The target was the stress responsive alpha-beta barrel domain-containing protein of Marinomonas mediterranea: MLQHYVVLKYQPETPESHINEFIARMRTLEKEIEHVKYLEIGRDELKEGRSWDLILIMKFESLDSLRAYQEHPKHQDIMRFNGVYVDNIAAIDYTI

The starting binder was a nanobody (VHH) of 119 residues: QVKLQESGGGLVQPGESLTLSCAVSVRDLDFGLMGWYRQAPGKQREMVASISSDGYTFYLDSVKGRFTVSRDNTKNTVKLQMNSLKPEDTAIYYCNAVYFTDSYMERYWGQGTQVTVSS

Co-folded model of the target and the binder:
């Protein structure tokens, strides 16, 4: 299984409603894209200077499955929706 | 090589309008986000307005209703219409274009254009 971790930092003053809608859209996407084998979404609670805001924890059967997910039109629509509020993104990928 | 060039800055009186424009020299990149930041002396750079390739927008609260961002995807240009300008809007304004994926984001910046609203 390929593990896919993404952490997001949002712009200041990002509405809670935007983040909630992003989470809802990602949960719908999980149901619609067979390549997504696992989706966990965590919101940061400590809100310290070092803290980021949101984590996505995902699993795929292969790199090809991850690429199919990344290029899927429905996923790309969500990325454009979310991107106006995103300040920075970091990722780690590894195989178990 | 991505180059961004701002134009339209200047000196105006309170209540007047300016239009900023930004052209991207390279046309073969798909920027998912374009927009405007500003920096006043002694302050941190702040996002003023942004617009996605499919029309999602963001505005800083203090400019909402006065500023309008728009983009032309065929020309890779972004504009900021600034109405009802106030002395507090005085800053260097930077064009920003963003290439991003679900796991990567890279920002490109212009050189900046000065906007001065007399007090």
């Amino acid at each position: 299984m390929l593990q896919h971790y993404v952490v997001l930092k949002y712009q200041p003053e990002t509405p809670e409603s935007h983040i909630n809608e992003f989470i809802a859209r990602m949960r719908t996407l999980e149901k619609e894209i067979e390549h997504v084998k696992y989706l966990e979404i965590g919101r940061d609670e400590l809100k310290e200077g070092r803290s980021w805001d949101l984590i996505l924890i995902m699993k795929f059967e292969s790199l090809d499955s991850l690429r199919a997910y990344q290029e899927h039109p429905k996923h790309q629509d969500i990325m454009r929706f979310n991107g106006v509020y995103v300040d920075n993104i970091a990722a780690i990928d590894y195989t178990i | 090589q991505v180059k961004l060039q701002e134009s339209g800055g200047g000196l105006v009186q309170p209540g007047e309008s300016l239009t900023l424009s930004c052209a991207v020299s390279v046309r073969d990149l798909d920027f998912g986000l374009m927009g405007w930041y500003r920096q006043a002396p002694g302050k941190q750079r702040e996002m003023v307005a942004s617009i996605s390739s499919d029309g999602y927008t963001f505005y800083l609260d203090s400019v909402k209703g006065r500023f309008t961002v728009s983009r032309d995807n065929t020309k890779n240009t972004v504009k900021l219409q600034m109405n009802s300008l106030k002395p507090e809007d005085t800053a260097i304004y930077y064009c920003n274009a963003v290439y991003f994926t679900d796991s990567y984001m890279e920002r490109y910046w212009g050189q900046g254009t000065q906007v001065t609203v007399s007090s």

The site combined a helical surface, bearing the target's D77, M79, R80, F81, V84 and Y85, with neighbouring strands and loops. The nanobody's CDR2 lay along the helical part, where D54 formed a salt bridge with target R80, Y56 covered target R80, F81 and V84, and F58 met target Y85. L33 of CDR1 also rested on target V84. From CDR3, F100 reached target M79 and G83, M105 lay against target V86 and I89, D102 hydrogen-bonded to target H4 and Q70, and R107 to the backbone of target V86. The framework residues Y37 and M47 met target Q11.

Numbering is sequential along each chain and follows no antibody scheme. Every structure and every change in binding described here was computed rather than measured. Each variant was made from the template, meaning the best design up to that point.

The first variant combined F31L, L33F, M34L and M105L, and under these mutations the interface was predicted to weaken. The binder could no longer be placed reliably on the target. In CDR1, F31 and M34 had made no lasting contact, whereas L33, like M105 in CDR3, had rested on hydrophobic target residues. Such contacts depend on shape, so a bulkier ring or a newly branched chain may have fitted poorly, although no single mutation could be blamed.

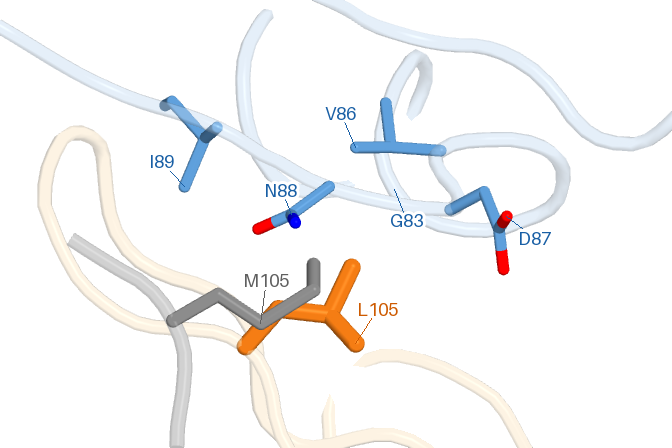
M105L beside target V86 and I89, with the old side chain gray, the new one orange and the target's residues blue. Throughout, dashed lines are the polar contacts of just the one model drawn; the text follows the consensus of the predictions, so the two can differ.

Making S52R and Y104S sent predicted binding sharply down, and no dependable pose remained. S52 of CDR2 had only grazed target R80 and V84, and Y104 of CDR3 had grazed target I89. An arginine at 52 would bring bulk and positive charge close to the target's R80, a plausible cause that was not tested alone.

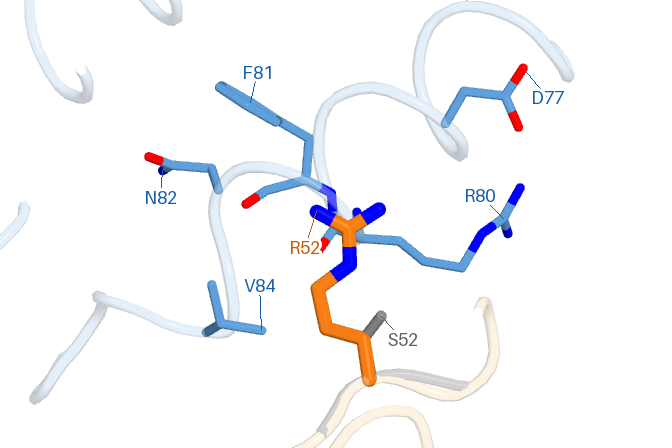
S52R, laid onto the earlier pose, near target D77, R80, F81 and V84.

Given D54Y and Y56L, the binder was expected to bind far worse. It had no settled position on the target. These CDR2 mutations removed both the carboxylate that had paired with target R80 and the ring that had spread over target R80, F81 and V84. Either loss could have undermined the loop's hold on the helical surface.

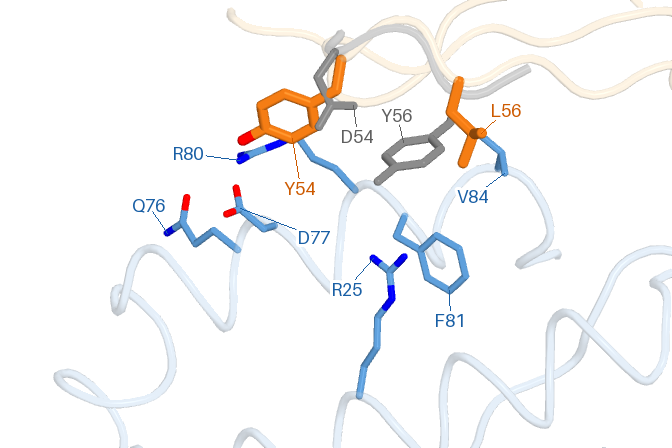
D54Y and Y56L, laid onto the earlier pose, with target D77, R80, F81 and V84.

With T57D and Y104S, computed binding improved, and this variant became the template. In CDR2, T57 had made no steady contact, while D57 brushed target V84 and Y85. S104 stayed as marginal to target I89 as the tyrosine had been. Elsewhere, the binder's Y56 gained a hydrogen bond to target D77, and its F100 lost contact with target G83, so any benefit may have been indirect. The tolerance of Y104S here also pointed to S52R as the likelier cause of the earlier loss.

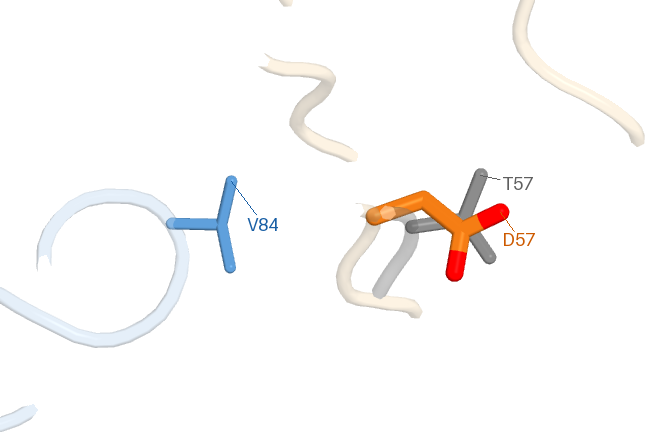
T57D beside target V84.

When it came to M105I, modelled binding got much worse. The CDR3 methionine had lain across target V86 and I89, and with isoleucine no reliable pose emerged. Both residues are hydrophobic, but isoleucine branches next to the backbone and is less adaptable, which may have mattered in the loop as it then stood.

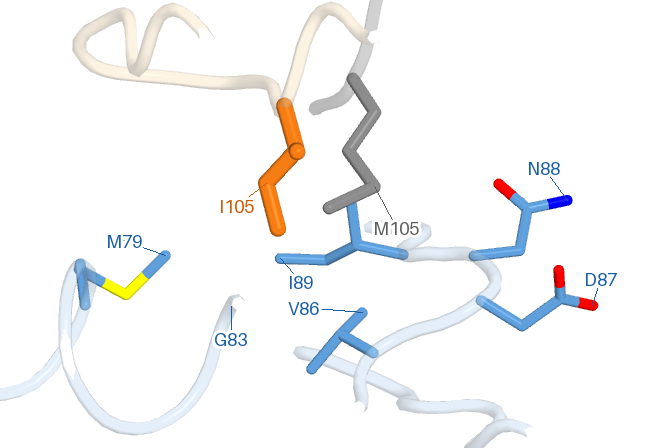
M105I among target V86, D87, N88 and I89.

After F58L, the binder was predicted to bind far more loosely. The CDR2 phenylalanine had by now engaged target V84 and Y85, but leucine kept only V84, and the pose shifted. The framework's Y37 and M47 picked up contacts with target V84, while the binder's D54 no longer lay against target R80 and its Y56 lost the hydrogen bond to target D77. The forked side chain seemed to have unsettled the seating of the whole loop.

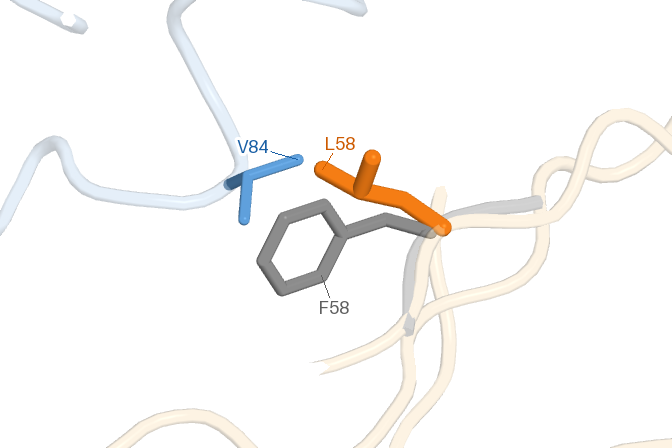
F58L beside target V84, with the old binder laid onto the new pose.

Under L33S and S103A, the computed interface became much weaker, and its geometry was left uncertain. L33 had covered target G83 and V84, a nonpolar patch that a small polar serine would probably serve poorly. S103 of CDR3 had skimmed the target's strands and Q70, and alanine removed its hydroxyl. The two effects could not be separated.

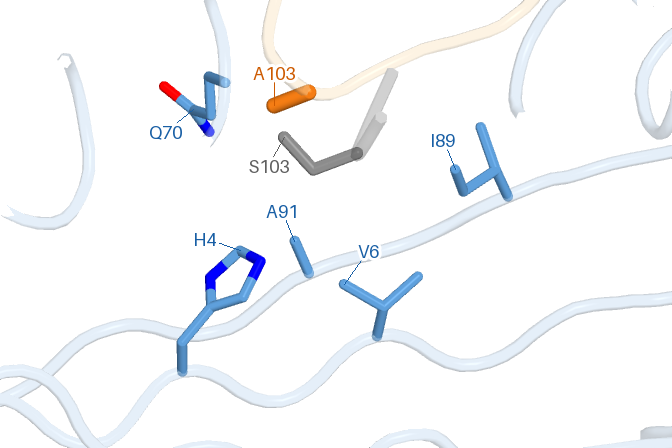
S103A near target H4, V6, Q70, I89 and A91.

Introducing Y56F and D57N lowered predicted binding steeply, leaving no trustworthy model of the complex. Phenylalanine preserved the ring that had rested on target R80, F81 and V84, but lacked the hydroxyl for bonding to target D77. Because the binder's D57 had only brushed target V84, that hydroxyl was the more obvious suspect, though the loss of charge at 57 may have contributed.

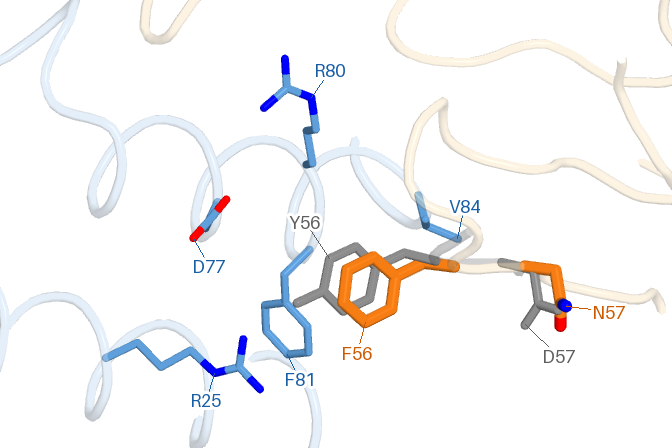
Y56F and D57N with target R25, D77, R80, F81 and V84.

Given F58A, the binder was expected to bind far better, and the mutation was carried forward. Small as it was, alanine kept the contacts with target V84 and Y85. The framework's M47 now also reached target Y85, and the binder's Y56 exchanged its contact with target V84 for a hydrogen bond to target R25. Framework D61 lost its backbone hydrogen bond and packing with target E13. The ring was evidently dispensable, and a methyl group may have let its neighbours settle in a way that neither phenylalanine nor leucine allowed.

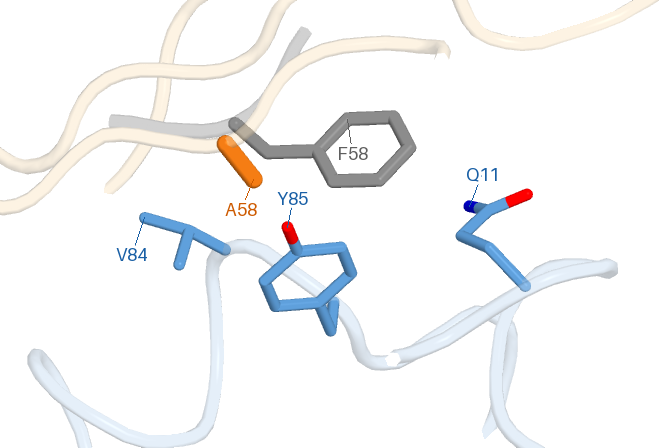
F58A near target Q11, V84 and Y85.

Predicted binding with A58V worsened greatly. Valine still met target V84 and Y85, and the binder's L60 gained a contact with target E13. However, the binder's Y56 returned to target V84 and lost its hydrogen bonds to target R25 and D77. Even modest bulk at 58 appeared to be paid for two residues away, in the polar contacts of the tyrosine.

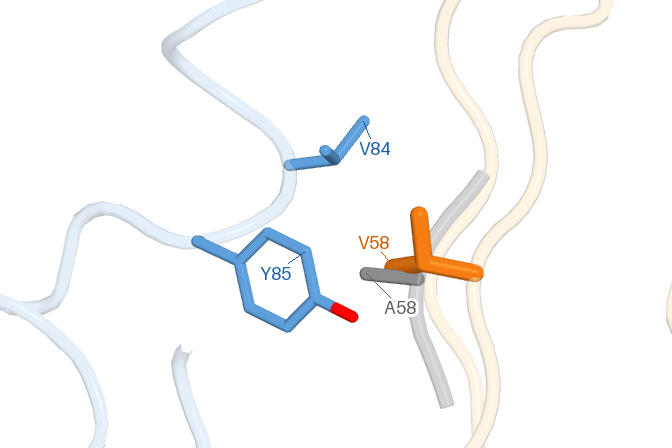
A58V beside target V84 and Y85.

As for L33V, V98A, S103G and M105I together, modelled binding got better, and all four entered the template. V33 kept the leucine's contacts with target G83 and V84. In CDR3, position 98 still had no steady contact, G103 lightly touched target I89, A90 and A91, and I105 lay on target N88 and I89 where methionine had met V86 and I89. The binder's F100 lost a contact with target R80.

M105I had been very unfavorable alone, so its effect depended on its surroundings. A flexible glycine might have helped the loop accommodate it, but the other mutations, or the alanine by then present at 58, could equally have done so.

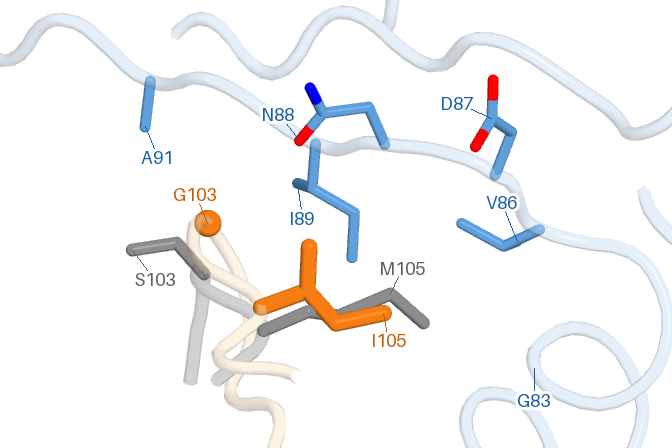
M105I and S103G along target V86, N88, I89 and A91.

After D57T and S104Y, the binder was predicted to bind about as before, and the template was kept. These mutations restored the starting residues, and both positions remained at the fringe, with 57 grazing target V84 and 104 grazing target I89. The contacts did not explain why the pair had mattered earlier and no longer did.

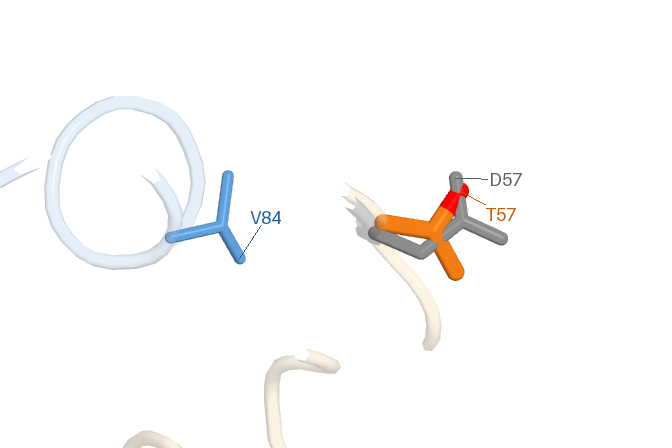
D57T beside target V84.

Under S53W, Y56M, D57F and F100L, the predicted interface became weaker. The new rings at 53 and 57 touched target R80 and V84 as faintly as the residues they replaced. M56 retained target F81 but gave up the tyrosine's contact with target R80 and its hydrogen bonds to target R25 and D77, while L100 only skimmed target M79, on which phenylalanine had rested. Framework D61 regained its contacts with target E13. The losses at 56 and 100 offered the simplest explanation, though neither was isolated.

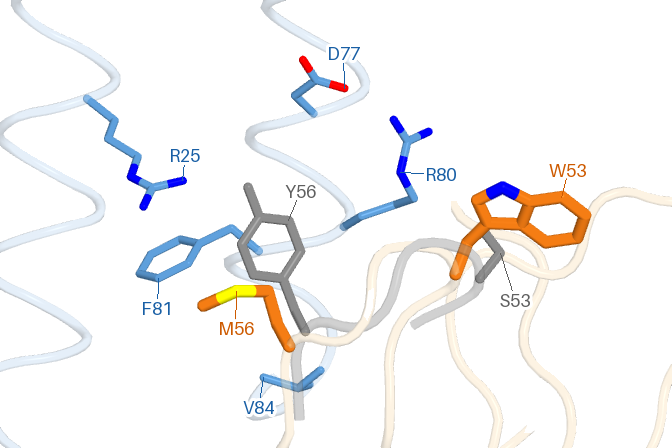
Y56M and S53W with target R25, D77, R80 and F81.

Making Y59F left computed binding essentially unchanged, and the mutation was not adopted. With or without its hydroxyl, this CDR2 ring made only glancing contact with target Y85. Unlike the hydroxyl of the binder's Y56, it had no bonding partner on the target to lose.

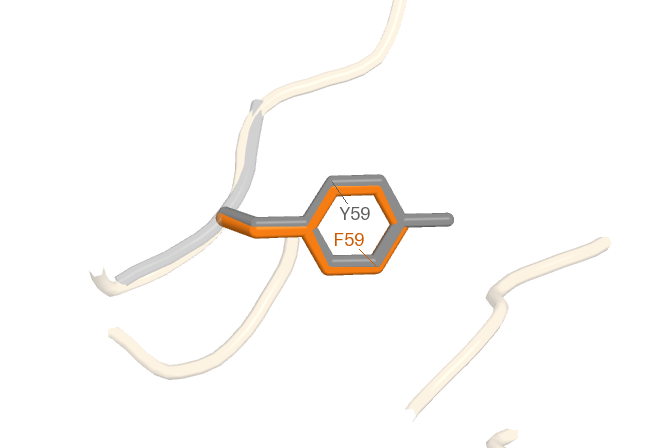
Y59F, with no target residue close enough to be drawn.

Given S53D and Y59M, the binder was expected to bind much the same, so the template stood. D53 formed a salt bridge with target R80, which serine had scarcely reached, but the binder's D54 lost its own bridge to that arginine. The charge pair had apparently just moved between neighbours. M59 remained peripheral to target Y85.

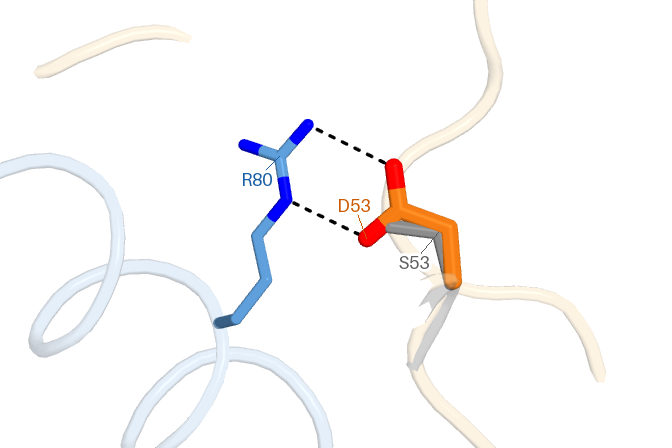
S53D beside target R80.

With Y56W, A58K, G103Q and R107Y, predicted binding worsened severely, and no credible pose was found. Tryptophan lacked the hydroxyl suited to target R25 and D77, lysine put a long charged chain where alanine had fitted against target V84 and Y85, and glutamine added bulk near the target's strand. The arginine that had bonded to the backbone of target V86 and D87 was also gone. Any of these could have contributed.

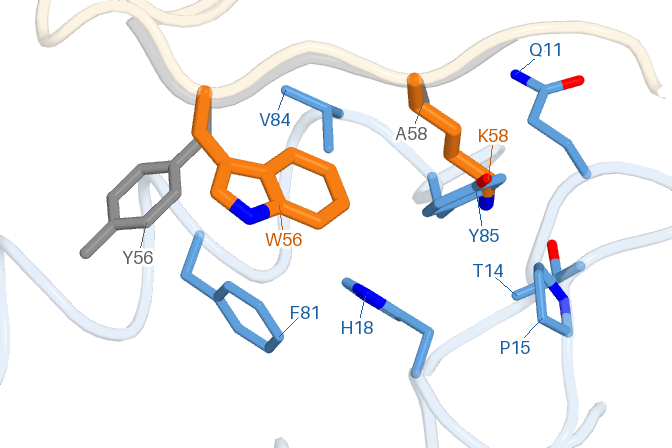
Y56W and A58K, laid onto the earlier pose, near target Q11, H18, F81, V84 and Y85.

When it came to S50L, D54W, Y59D and R107Y, modelled binding got far worse. S50 of CDR2 had nestled against target V84 and hydrogen-bonded to its backbone, whereas leucine only brushed target V84 and Q11. W54 still lay on target R80 but could form no salt bridge, and D59 stayed marginal. Y107 preserved the hydrogen bonds to the backbone of target V86 and D87 and added packing against D87.

Elsewhere, the binder's F100 moved from target M79 to G83, its D102 lost the bond to target H4, and framework E46 came near the like charge of target E13. The polar losses at 50 and 54 were plausible causes, but the disturbance extended well beyond them.

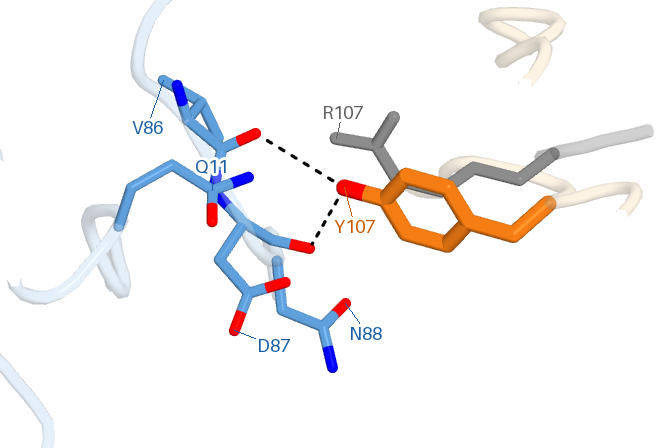
R107Y near target Q11, V86, D87 and N88.

After Y59A, the binder was expected to bind much as it had, and the template was again retained. Alanine grazed target Y85 just as tyrosine had. Together with the phenylalanine and methionine variants, this suggested that the side chain at 59 contributed little to recognition.

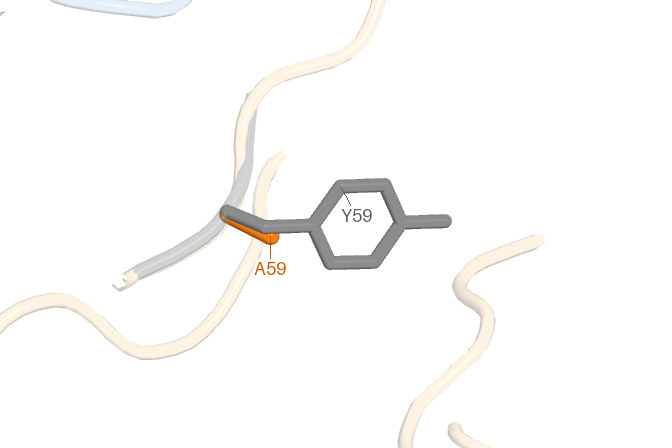
Y59A, with no target residue near enough to appear.

The best design overall carried L33V, T57D, F58A, V98A, S103G, Y104S and M105I. It had a confidently modelled interface and was predicted to bind far better than the starting nanobody.

Its sequence was: QVKLQESGGGLVQPGESLTLSCAVSVRDLDFGVMGWYRQAPGKQREMVASISSDGYDAYLDSVKGRFTVSRDNTKNTVKLQMNSLKPEDTAIYYCNAAYFTDGSIERYWGQGTQVTVSS

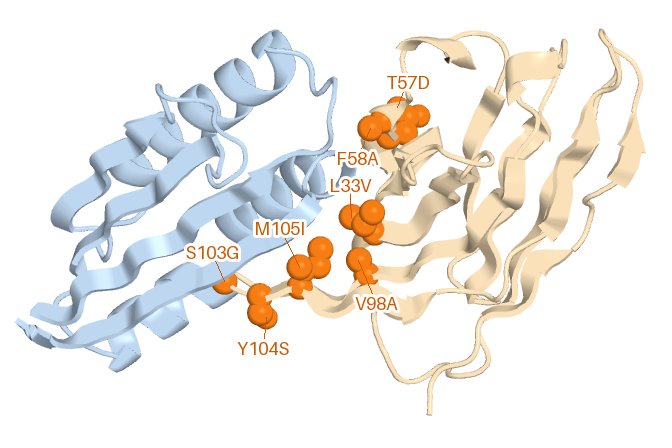
The whole final complex, with the target pale blue, the binder pale orange and the side chains that differ from the start as orange spheres.

The predictions favored a binder whose CDR2 fitted closely against the target's helical surface. That meant a tyrosine at 56, with its ring on target R80 and F81 and hydrogen bonds to target R25 and D77, and an alanine at 58 against target V84 and Y85, the only gain traced to a single mutation. They also favored an acidic partner for target R80, at 54 or alternatively 53, and small serines at 50 and 52, although that evidence came from combined mutations. Around this core, the best design had an aliphatic residue at 33 over target G83 and V84, F100 on target M79, and a hydrophobic residue at 105 on target I89, with isoleucine acceptable only in some settings. The binder's D102, which was never varied, bonded to target H4 and Q70, and its R107 to the backbone of target V86 and D87.

Binder positions 59 and, in the later template, 57 and 104 tolerated change but offered little. What the predictions argued against was a larger side chain at 58, especially leucine or valine, and, less directly, bulk at 50 or 52, a polar or aromatic residue at 33, leaving target R80 without a countercharge, and replacing the tyrosine at 56.